A patch of helix in which a leucine, a proline and alanines lie among charged and amide side chains poses a mixed problem: a binder has to cover the nonpolar groups without stranding their polar neighbours away from water. Here the patch belongs to a DUF1330 domain-containing protein from Bacteroidota, and the binder is a nanobody. Every structure and every effect on binding below comes from computation, not from experiment.

Target: MIVYYINSYDIEDEAEFEKYPPKVRPLLEKYGAEVLASDTNALPVEGTARKMNAIIKFPSLEAALQCYNDPEYAAIKEIRHRSVKNCTMVLVKAFEKEL

Starting nanobody: QVQLVESGGGLVQAGGSLRLSCAASGFTSRLYAAYWYRQAPGKEREWVAAINLKTGSTRYADSVKGRFTISRDNAKNTVYLQMNSLKPEDTAVYYCNVFALLSDYYARHYWGQGTQVTVSA

This is the structural model for those sequences.
């Protein structure tokens, strides 16, 4: 069952954050992920929006969880933690067709 | 109900060793990963070690590589941090963190309350 990470945050330290995407990309590839959107200037429509918004497709819930919990990501995640604020990451399940 | 209980902290002289334990109880679900973090007075919390509870794969912060070892006993739902060759800069409150999937619709990072490690010169 396909799942999506919906990730939103504000980039506070752009120079530090620039280290993050090239390190995470090989890990995404390892787990069969596809980046569907990565927009640093998302259009706010209602409410308090974050500037960075990403949608990352995974082939299964297990793949998405194993990617996040890969020890290689533990170090990479610290780059994100110290360079962004107001981060949320949620996993969203794809709709399945009625039978 | 899910609980994480750290133990094994204490006062030790430089060059000494301690073994921290993080016992997880109330988990009827899939445990995916465990982590150790530490926070020294006046400093930001920092990551120390990670283990994938399904594969046993591990990773360490550069400051502790070769001195600290994270391990698991899946039968007891317990994670360990063996700390050798301790230095005064290792003084901190050490926190256990576990990522668990409680159902297909509910996952959480769980934190322990922390255990103090003090390394005297």
């Amino acid at each position: 069952m396909i799942v999506y990470y919906i990730n939103s945050y504000d980039i506070e330290d752009e120079a530090e954050f620039e280290k993050y995407p090239p390190k995470v990309r090989p890990l995404l590839e390892k787990y069969g992920a596809e980046v569907l959107a990565s927009d640093t200037n998302a259009l706010p429509v209602e409410g308090t929006a974050r500037k960075m918004n990403a949608i990352i497709k995974f082939p299964s819930l297990e793949a998405a969880l194993q990617c996040y919990n890969d020890p290689e990501y533990a170090a990479i995640k610290e780059i994100r933690h110290r360079s962004v604020k107001n981060c949320t990451m949620v996993l969203v399940k794809a709709f399945e067709k009625e039978l | 109900q899910v609980q994480l209980v750290e133990s094994g902290g204490g006062l030790v002289q430089a060059g000494g060793s301690l073994r921290l334990s993080c016992a997880a109880s109330g988990f009827t679900s899939r445990l995916y990963a465990a982590y150790w973090y530490r926070q020294a007075p006046g400093k930001e919390r920092e990551w120390v070690a990670a283990i994938n509870l399904k594969t046993g794969s591990t990773r360490y912060a550069d400051s502790v590589k070769g001195r600290f070892t994270i391990s698991r006993d899946n039968a007891k739902n317990t994670v360990y941090l063996q700390m050798n060759s301790l230095k005064p800069e290792d003084t901190a409150v050490y926190y256990c963190n576990v990522f668990a999937l409680l159902s297909d619709y509910y996952a959480r990072h769980y934190w322990g309350q922390g255990t103090q490690v003090t390394v005297s010169a």

Numbering is sequential along each chain, with no antibody scheme. The site runs mainly from target Leu61 to Glu78, with Lys93 on a strand. All swaps are in the binder, and each round begins from the working design, the best so far.

Round 1 makes Y32R, A50E, S57M and D104S. Binder Tyr32 hydrogen-bonds to target Glu62 and lies against Leu65, Gln66 and Asn69. Binder Ala50 and, faintly, Ser57 meet target Pro71, while Asp104 grazes target Leu61 and Lys93. After these swaps, the predicted affinity is much lower. No reliable pose emerges. A new charge against the proline may be costly, but no swap is isolated.

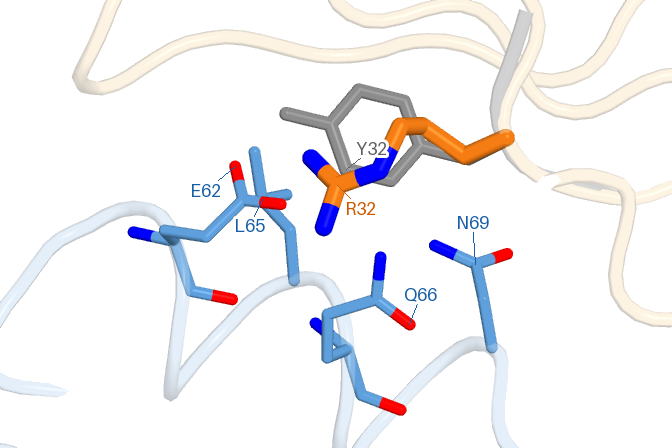
Y32R overlaid on the earlier pose near target Glu62 and Leu65, with the old side chain gray, the new one orange and target residues blue. Here and below, any dashes link polar atoms that lie close in one sampled model; the discussion ignores those that don't recur across predictions.

Round 2 changes CDR3 with F99V, L101Y, Y105E and H109N. Binder Phe99 covers target Leu65, Tyr68 and Asn69; Leu101 meets target Leu65; Tyr105 rests on target Lys93; and His109 hydrogen-bonds to target Tyr68. The result for modelled binding is a large loss relative to the working design. The variant cannot be placed with confidence, possibly because the nonpolar cover over Leu65 is disrupted.

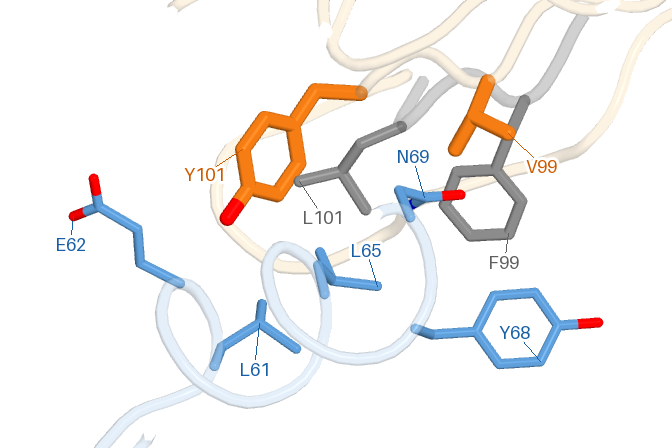
F99V and L101Y beside target Leu65, Tyr68 and Asn69.

Round 3 pairs R59G with D104E. Binder Arg59, in CDR2, lies on target Pro71 and forms a salt bridge with Glu72; Asp104, in CDR3, hardly reaches target Lys93. The call on predicted binding is favorable, and this becomes the working design. Gly59 only brushes the proline, but Glu104 now makes a salt bridge with Lys93. Its extra methylene plausibly supplies the reach, although either swap could account for the gain.

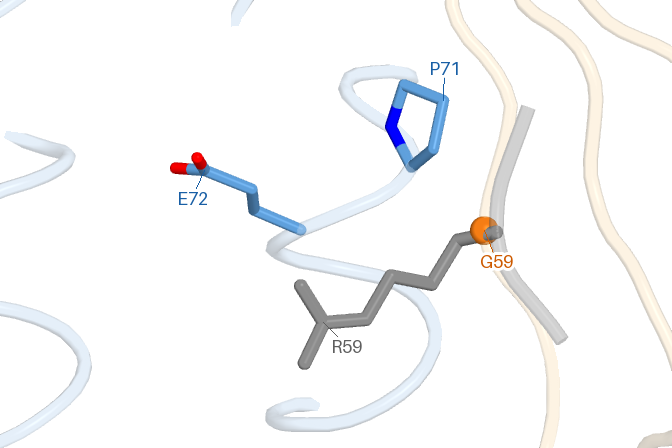
R59G beside target Pro71 and Glu72.

Round 4 tries Y32F, K54R, F99L and L101F. Binder Tyr32 and Lys54 hold target Glu62 by a hydrogen bond and a salt bridge, and Tyr32, Phe99 and Leu101 surround target Leu65. It would seem that these swaps leave computed affinity far lower. With no dependable pose, the cause is uncertain; reshaping three neighbours of one leucine may be drastic even when each change is conservative.

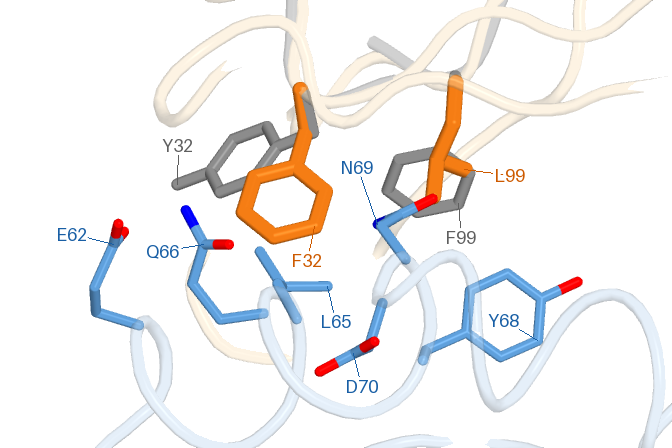
Y32F and F99L overlaid on the earlier pose, near target Glu62, Leu65 and Tyr68.

Round 5 makes Y35D and L101S. Binder Tyr35, in CDR1, hydrogen-bonds to target Asn69 and rests on Ala74, while Leu101 contacts target Leu65. Predicted affinity is heavily compromised. Asp35 just grazes Ala74, Ser101 has no lasting contact, and binder Tyr32 loses its bond to Glu62 and its packing on Asn69. The short polar replacements probably leave nonpolar surface uncovered.

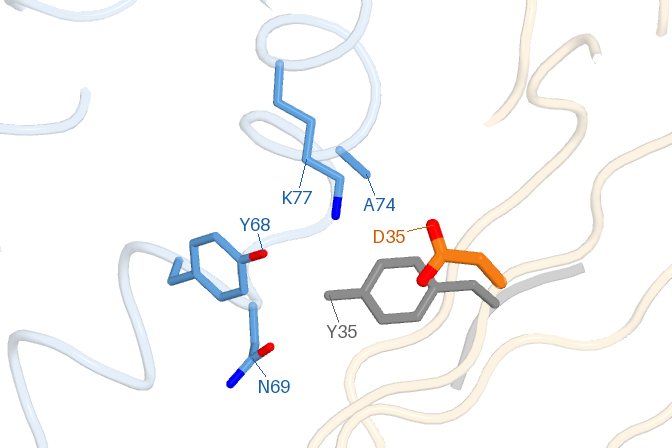
Y35D beside target Asn69 and Ala74.

Round 6 combines F99K and E104M, replacing the binder's ring over target Leu65, Tyr68 and Asn69 and its salt bridge to target Lys93. The computed binding verdict is strongly unfavorable. No convincing pose is found. Putting a charge on a largely nonpolar patch while removing an ion pair could cost at both places.

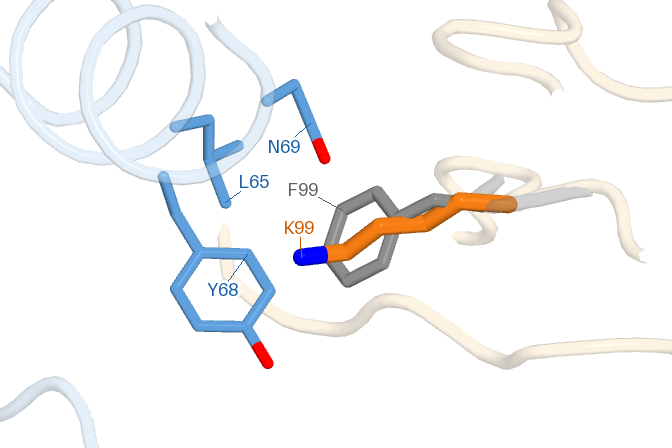
F99K beside target Leu65, Tyr68 and Asn69.

Round 7 tests G59M and E104G. Binder Gly59 skims target Pro71, and Glu104 pairs with target Lys93. After the swaps, the expected affinity is lower. Met59 lies against target Pro71 and Glu72, but Gly104 has no steady partner. Binder Lys54 also loses its salt bridge to target Glu62, and Ser57 its packing on Pro71. The added nonpolar contact apparently does not repay these losses.

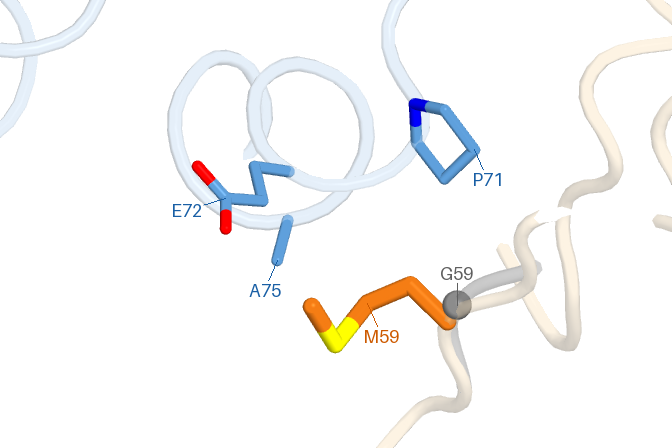
G59M beside target Pro71, Glu72 and Ala75.

Round 8 alters CDR1 with Y32L and Y35W, where the binder's tyrosines hydrogen-bond to target Glu62 and Asn69, respectively. The result is a gain in predicted binding, and both swaps enter the working design. Leu32 lightly touches target Leu65 and Asn69, and Trp35 lightly touches target Tyr68, Asn69, Ala74 and Lys77. Binder Tyr37 gains a hydrogen bond to target Glu78, which may help, but the thinner local contacts do not explain the gain.

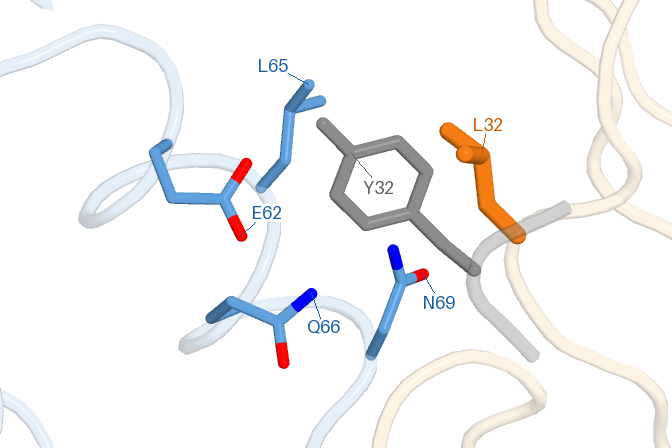
Y32L beside target Glu62, Leu65, Gln66 and Asn69.

Round 9 makes A33G, W35Y, Y106E and H109D. Binder Ala33 sits against target Asn69, Trp35 has only its light contacts, Tyr106 has no steady partner, and His109 bonds to target Tyr68. The call on modelled binding is favorable, and all four are carried forward. Tyr35 recovers its bond to Asn69 and its packing on Ala74, while Glu106 and Asp109 make no lasting contact. Gly33 merely brushes Asn69, and binder Asn52 gains a hydrogen bond to that residue's backbone. Removing a methyl group may let the surfaces settle closer, though the swaps are not separated.

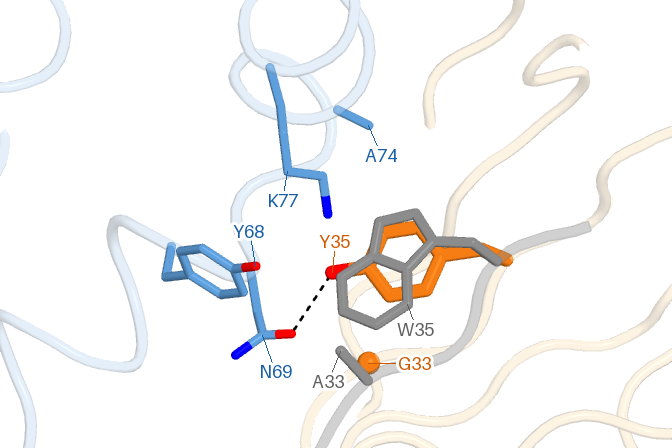
W35Y and A33G beside target Asn69 and Ala74.

Round 10 pairs R30L with Y105N. In the working design, binder Arg30 forms a salt bridge with target Glu62, and Tyr105 both hydrogen-bonds to and lies along target Lys93. It would seem that the pair leaves predicted affinity about where it was, and it is not kept. Leu30 loses contact and Asn105 scarcely reaches Lys93. Perhaps the losses are tolerable because the binder offers those charges other partners, Lys54 and Glu104.

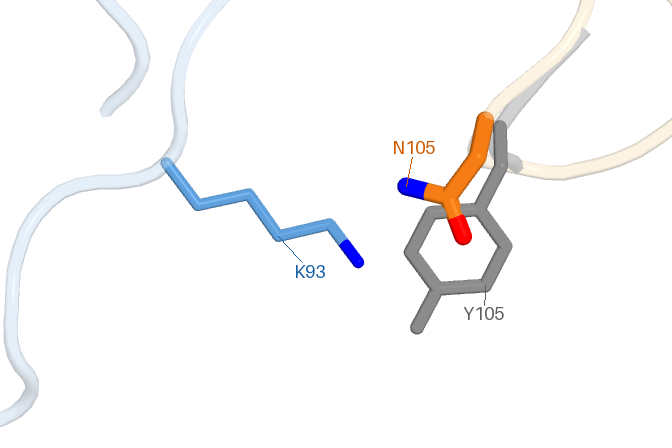
Y105N beside target Lys93.

Round 11 tries Y35I and K54W. Binder Tyr35 engages target Asn69 and Ala74, while Lys54 pairs with target Glu62 and rests on Gln66. Computed affinity is severely compromised. Ile35 only grazes target Ala74 and Lys77, Trp54 lies against Glu62 and Gln66, and binder Asn52 loses its bond to the Asn69 backbone. Nonpolar bulk seems a poor substitute for these polar links taken together.

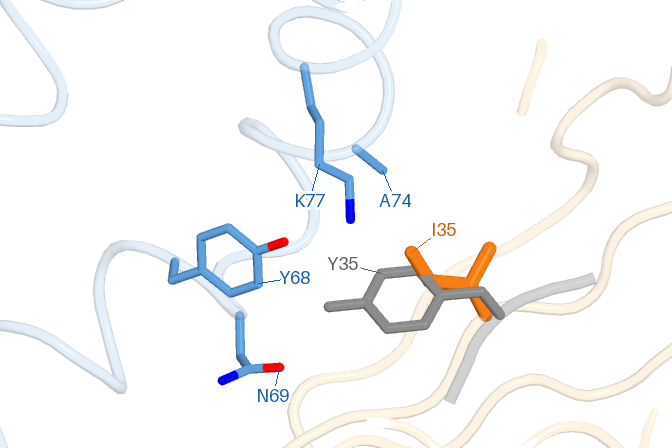
Y35I beside target Asn69, Ala74 and Lys77.

Round 12 makes G33E and Y35F. Both binder positions face target Asn69, Gly33 with a faint touch and Tyr35 with a hydrogen bond. Looking at this pair, the predicted binding verdict is strongly unfavorable. There is no trustworthy pose to inspect. Glutamate may crowd Asn69, and phenylalanine lacks the hydroxyl to bond with it.

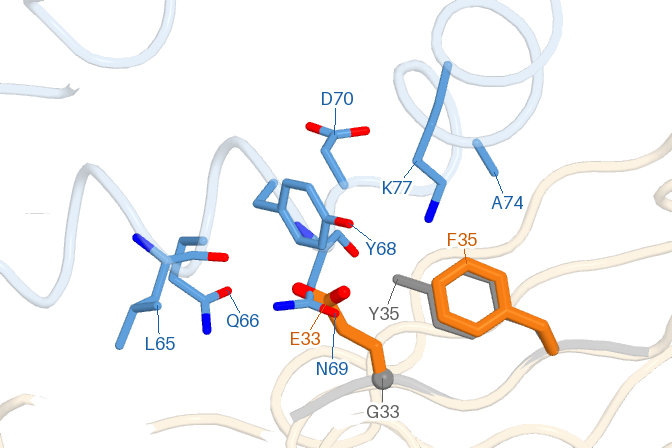
Y35F and G33E overlaid on the earlier pose, near target Asn69, Asp70 and Ala74.

Round 13 combines G33E with T58F. Binder Gly33 skims target Asn69, and Thr58 skims target Pro71. After these swaps, the modelled affinity is much lower. The pose is unresolved even with Tyr35 retained. That strengthens the suspicion that an acid at binder position 33 fits poorly near target Asn69 and Asp70, although Phe58 may contribute.

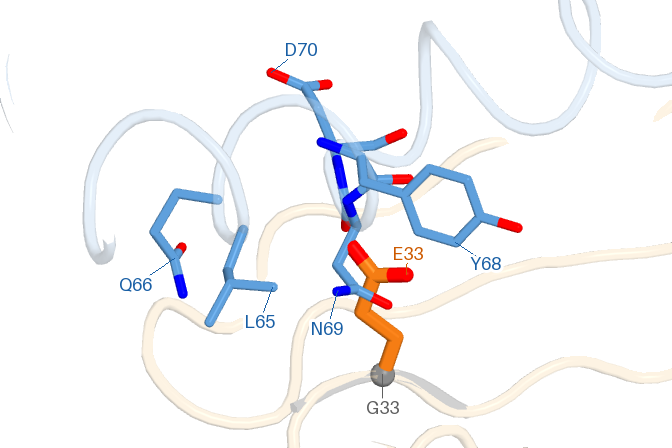
G33E overlaid on the earlier pose, near target Gln66, Asn69 and Asp70.

Round 14 brings R30E, Y35F, A50V and G59R. Binder Arg30 pairs with target Glu62, Tyr35 bonds to target Asn69, and Ala50 and, lightly, Gly59 meet target Pro71. The result is a large loss of predicted binding. The variant finds no reliable placement. Repulsion from Glu62, the missing hydroxyl and crowding at the proline are all candidates.

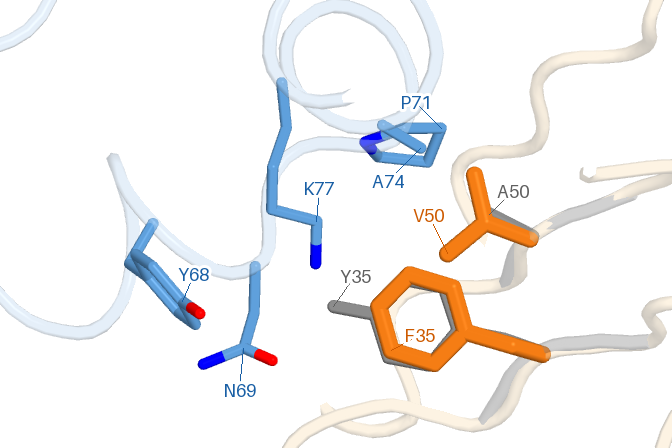
Y35F and A50V overlaid on the earlier pose, near target Asn69, Pro71 and Ala74.

Round 15 makes R30S, S57T, G59R and L101I. Binder Arg30 pairs with target Glu62, Ser57 and, faintly, Gly59 touch target Pro71, and Leu101 covers target Leu65. The call on computed binding is unfavorable. Thr57 and Ile101 keep the same partners, Ser30 disengages, and Arg59 regains its packing and its salt bridge to target Glu72. Since round 10 tolerates losing Arg30, the contacts give no clear explanation.

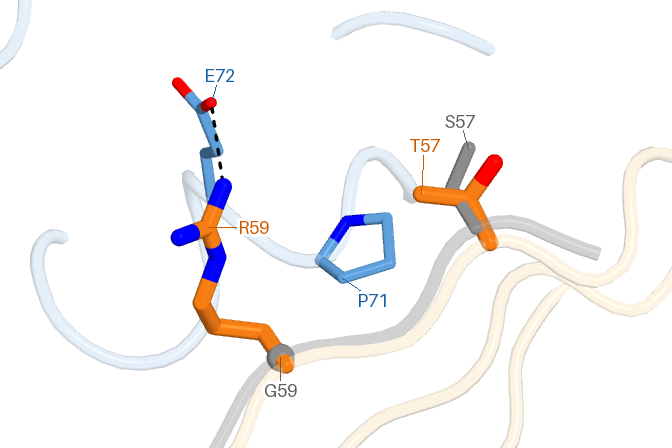
G59R and S57T beside target Pro71 and Glu72.

Round 16 tests K54R and Y105F. Binder Lys54 contacts target Glu62 and Gln66, and Tyr105 hydrogen-bonds to target Lys93. It would seem that these swaps leave expected affinity lower. Arg54 keeps the salt bridge and adds a hydrogen bond to Gln66, while Phe105 spreads over target Val3, Leu61, Leu91, Val92 and Lys93. However, Lys93 loses both the tyrosine's hydrogen bond and its salt bridge with binder Glu104, which may outweigh the wider packing.

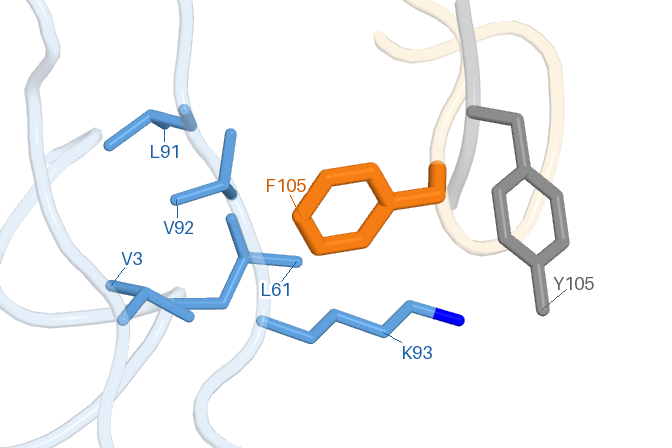
Y105F beside target Val3, Leu61, Leu91, Val92 and Lys93.

Round 17 combines G33D, Y35F, T58V and F99L. Binder Gly33, Tyr35 and Phe99 all border target Asn69, and Thr58 grazes target Pro71. Predicted affinity is badly compromised. No pose is secure enough to read, but changing three neighbours of Asn69 plausibly spoils both packing and hydrogen bonding there.

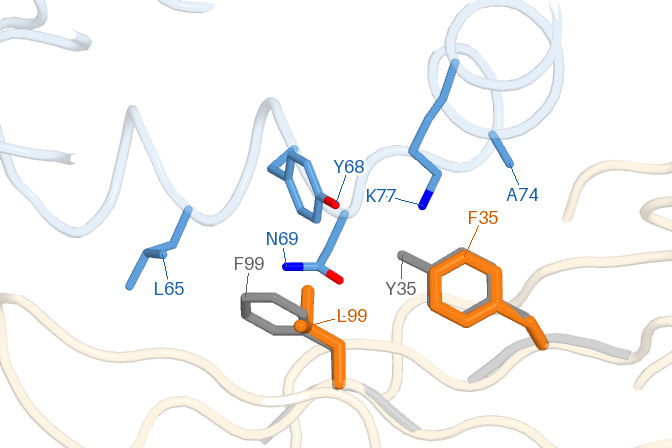
F99L and Y35F overlaid on the earlier pose, near target Leu65, Tyr68 and Asn69.

Round 18 makes R30L, L32I, Y35F and N52D. Binder Arg30 pairs with target Glu62, Leu32 rests on target Leu65, and Tyr35 bonds to target Asn69. Binder Asn52 bonds to target Gln66 and the Asn69 backbone. The modelled binding verdict is strongly unfavorable. The placement is again uncertain. Phenylalanine and aspartate lack the side-chain donors of the residues they replace, which could leave Asn69 unsatisfied.

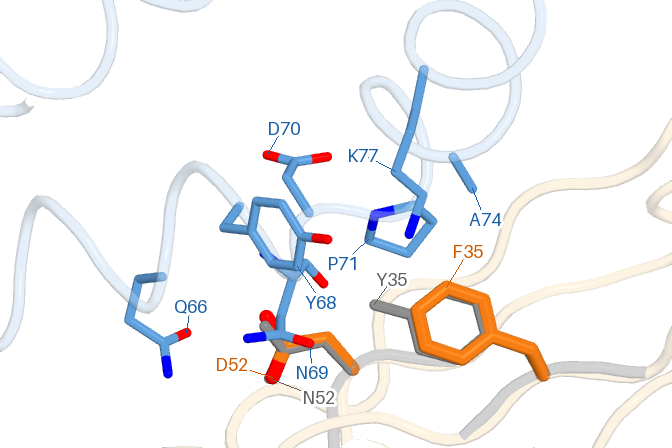
N52D and Y35F overlaid on the earlier pose, near target Gln66, Asn69 and Pro71.

The best design overall is the one from round 9, carrying Y32L, A33G, R59G, D104E, Y106E and H109D. It is predicted to bind far better than the start, with a confidently modelled interface.

Final nanobody: QVQLVESGGGLVQAGGSLRLSCAASGFTSRLLGAYWYRQAPGKEREWVAAINLKTGSTGYADSVKGRFTISRDNAKNTVYLQMNSLKPEDTAVYYCNVFALLSEYEARDYWGQGTQVTVSA

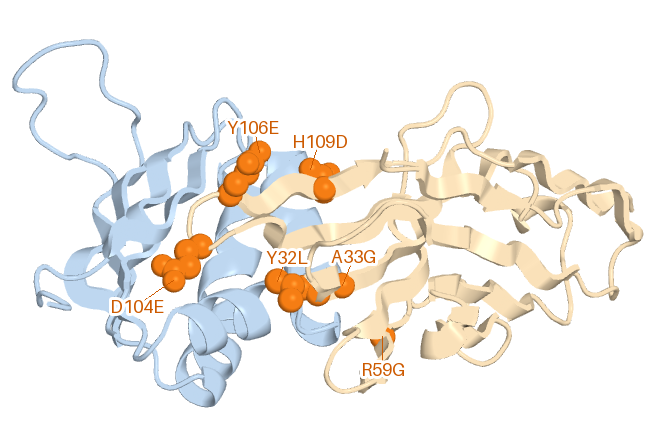
The whole final complex, with the target pale blue, the binder pale orange and side chains that differ from the start as orange spheres.

The predictions favor a binder that covers target Leu65 with nonpolar side chains, here Leu32, Phe99 and Leu101, and gives target Asn69 hydrogen-bond partners, here Tyr35 and Asn52 with a small Gly33 nearby. Around target Pro71 they favor the compact binder residues Ala50, Ser57 and Gly59. Framework Trp47, never varied, covers target Ala74, Ala75 and Glu78. Complementary charges complete the interface: binder Lys54 and Arg30 face target Glu62, and binder Glu104, assisted by Tyr105, faces target Lys93. Of these, Arg30 and Tyr105 appear replaceable.

The predictions disfavor variants with an acid at binder position 33, a replacement for Phe99, or a broken Glu104 salt bridge. At position 35, tryptophan is the only alternative to tyrosine seen in an improved design; aspartate, isoleucine and phenylalanine all accompany large losses. Because every swap comes in company, these preferences are inferences, and they suggest avoiding extra packing bought at the expense of well-placed polar partners.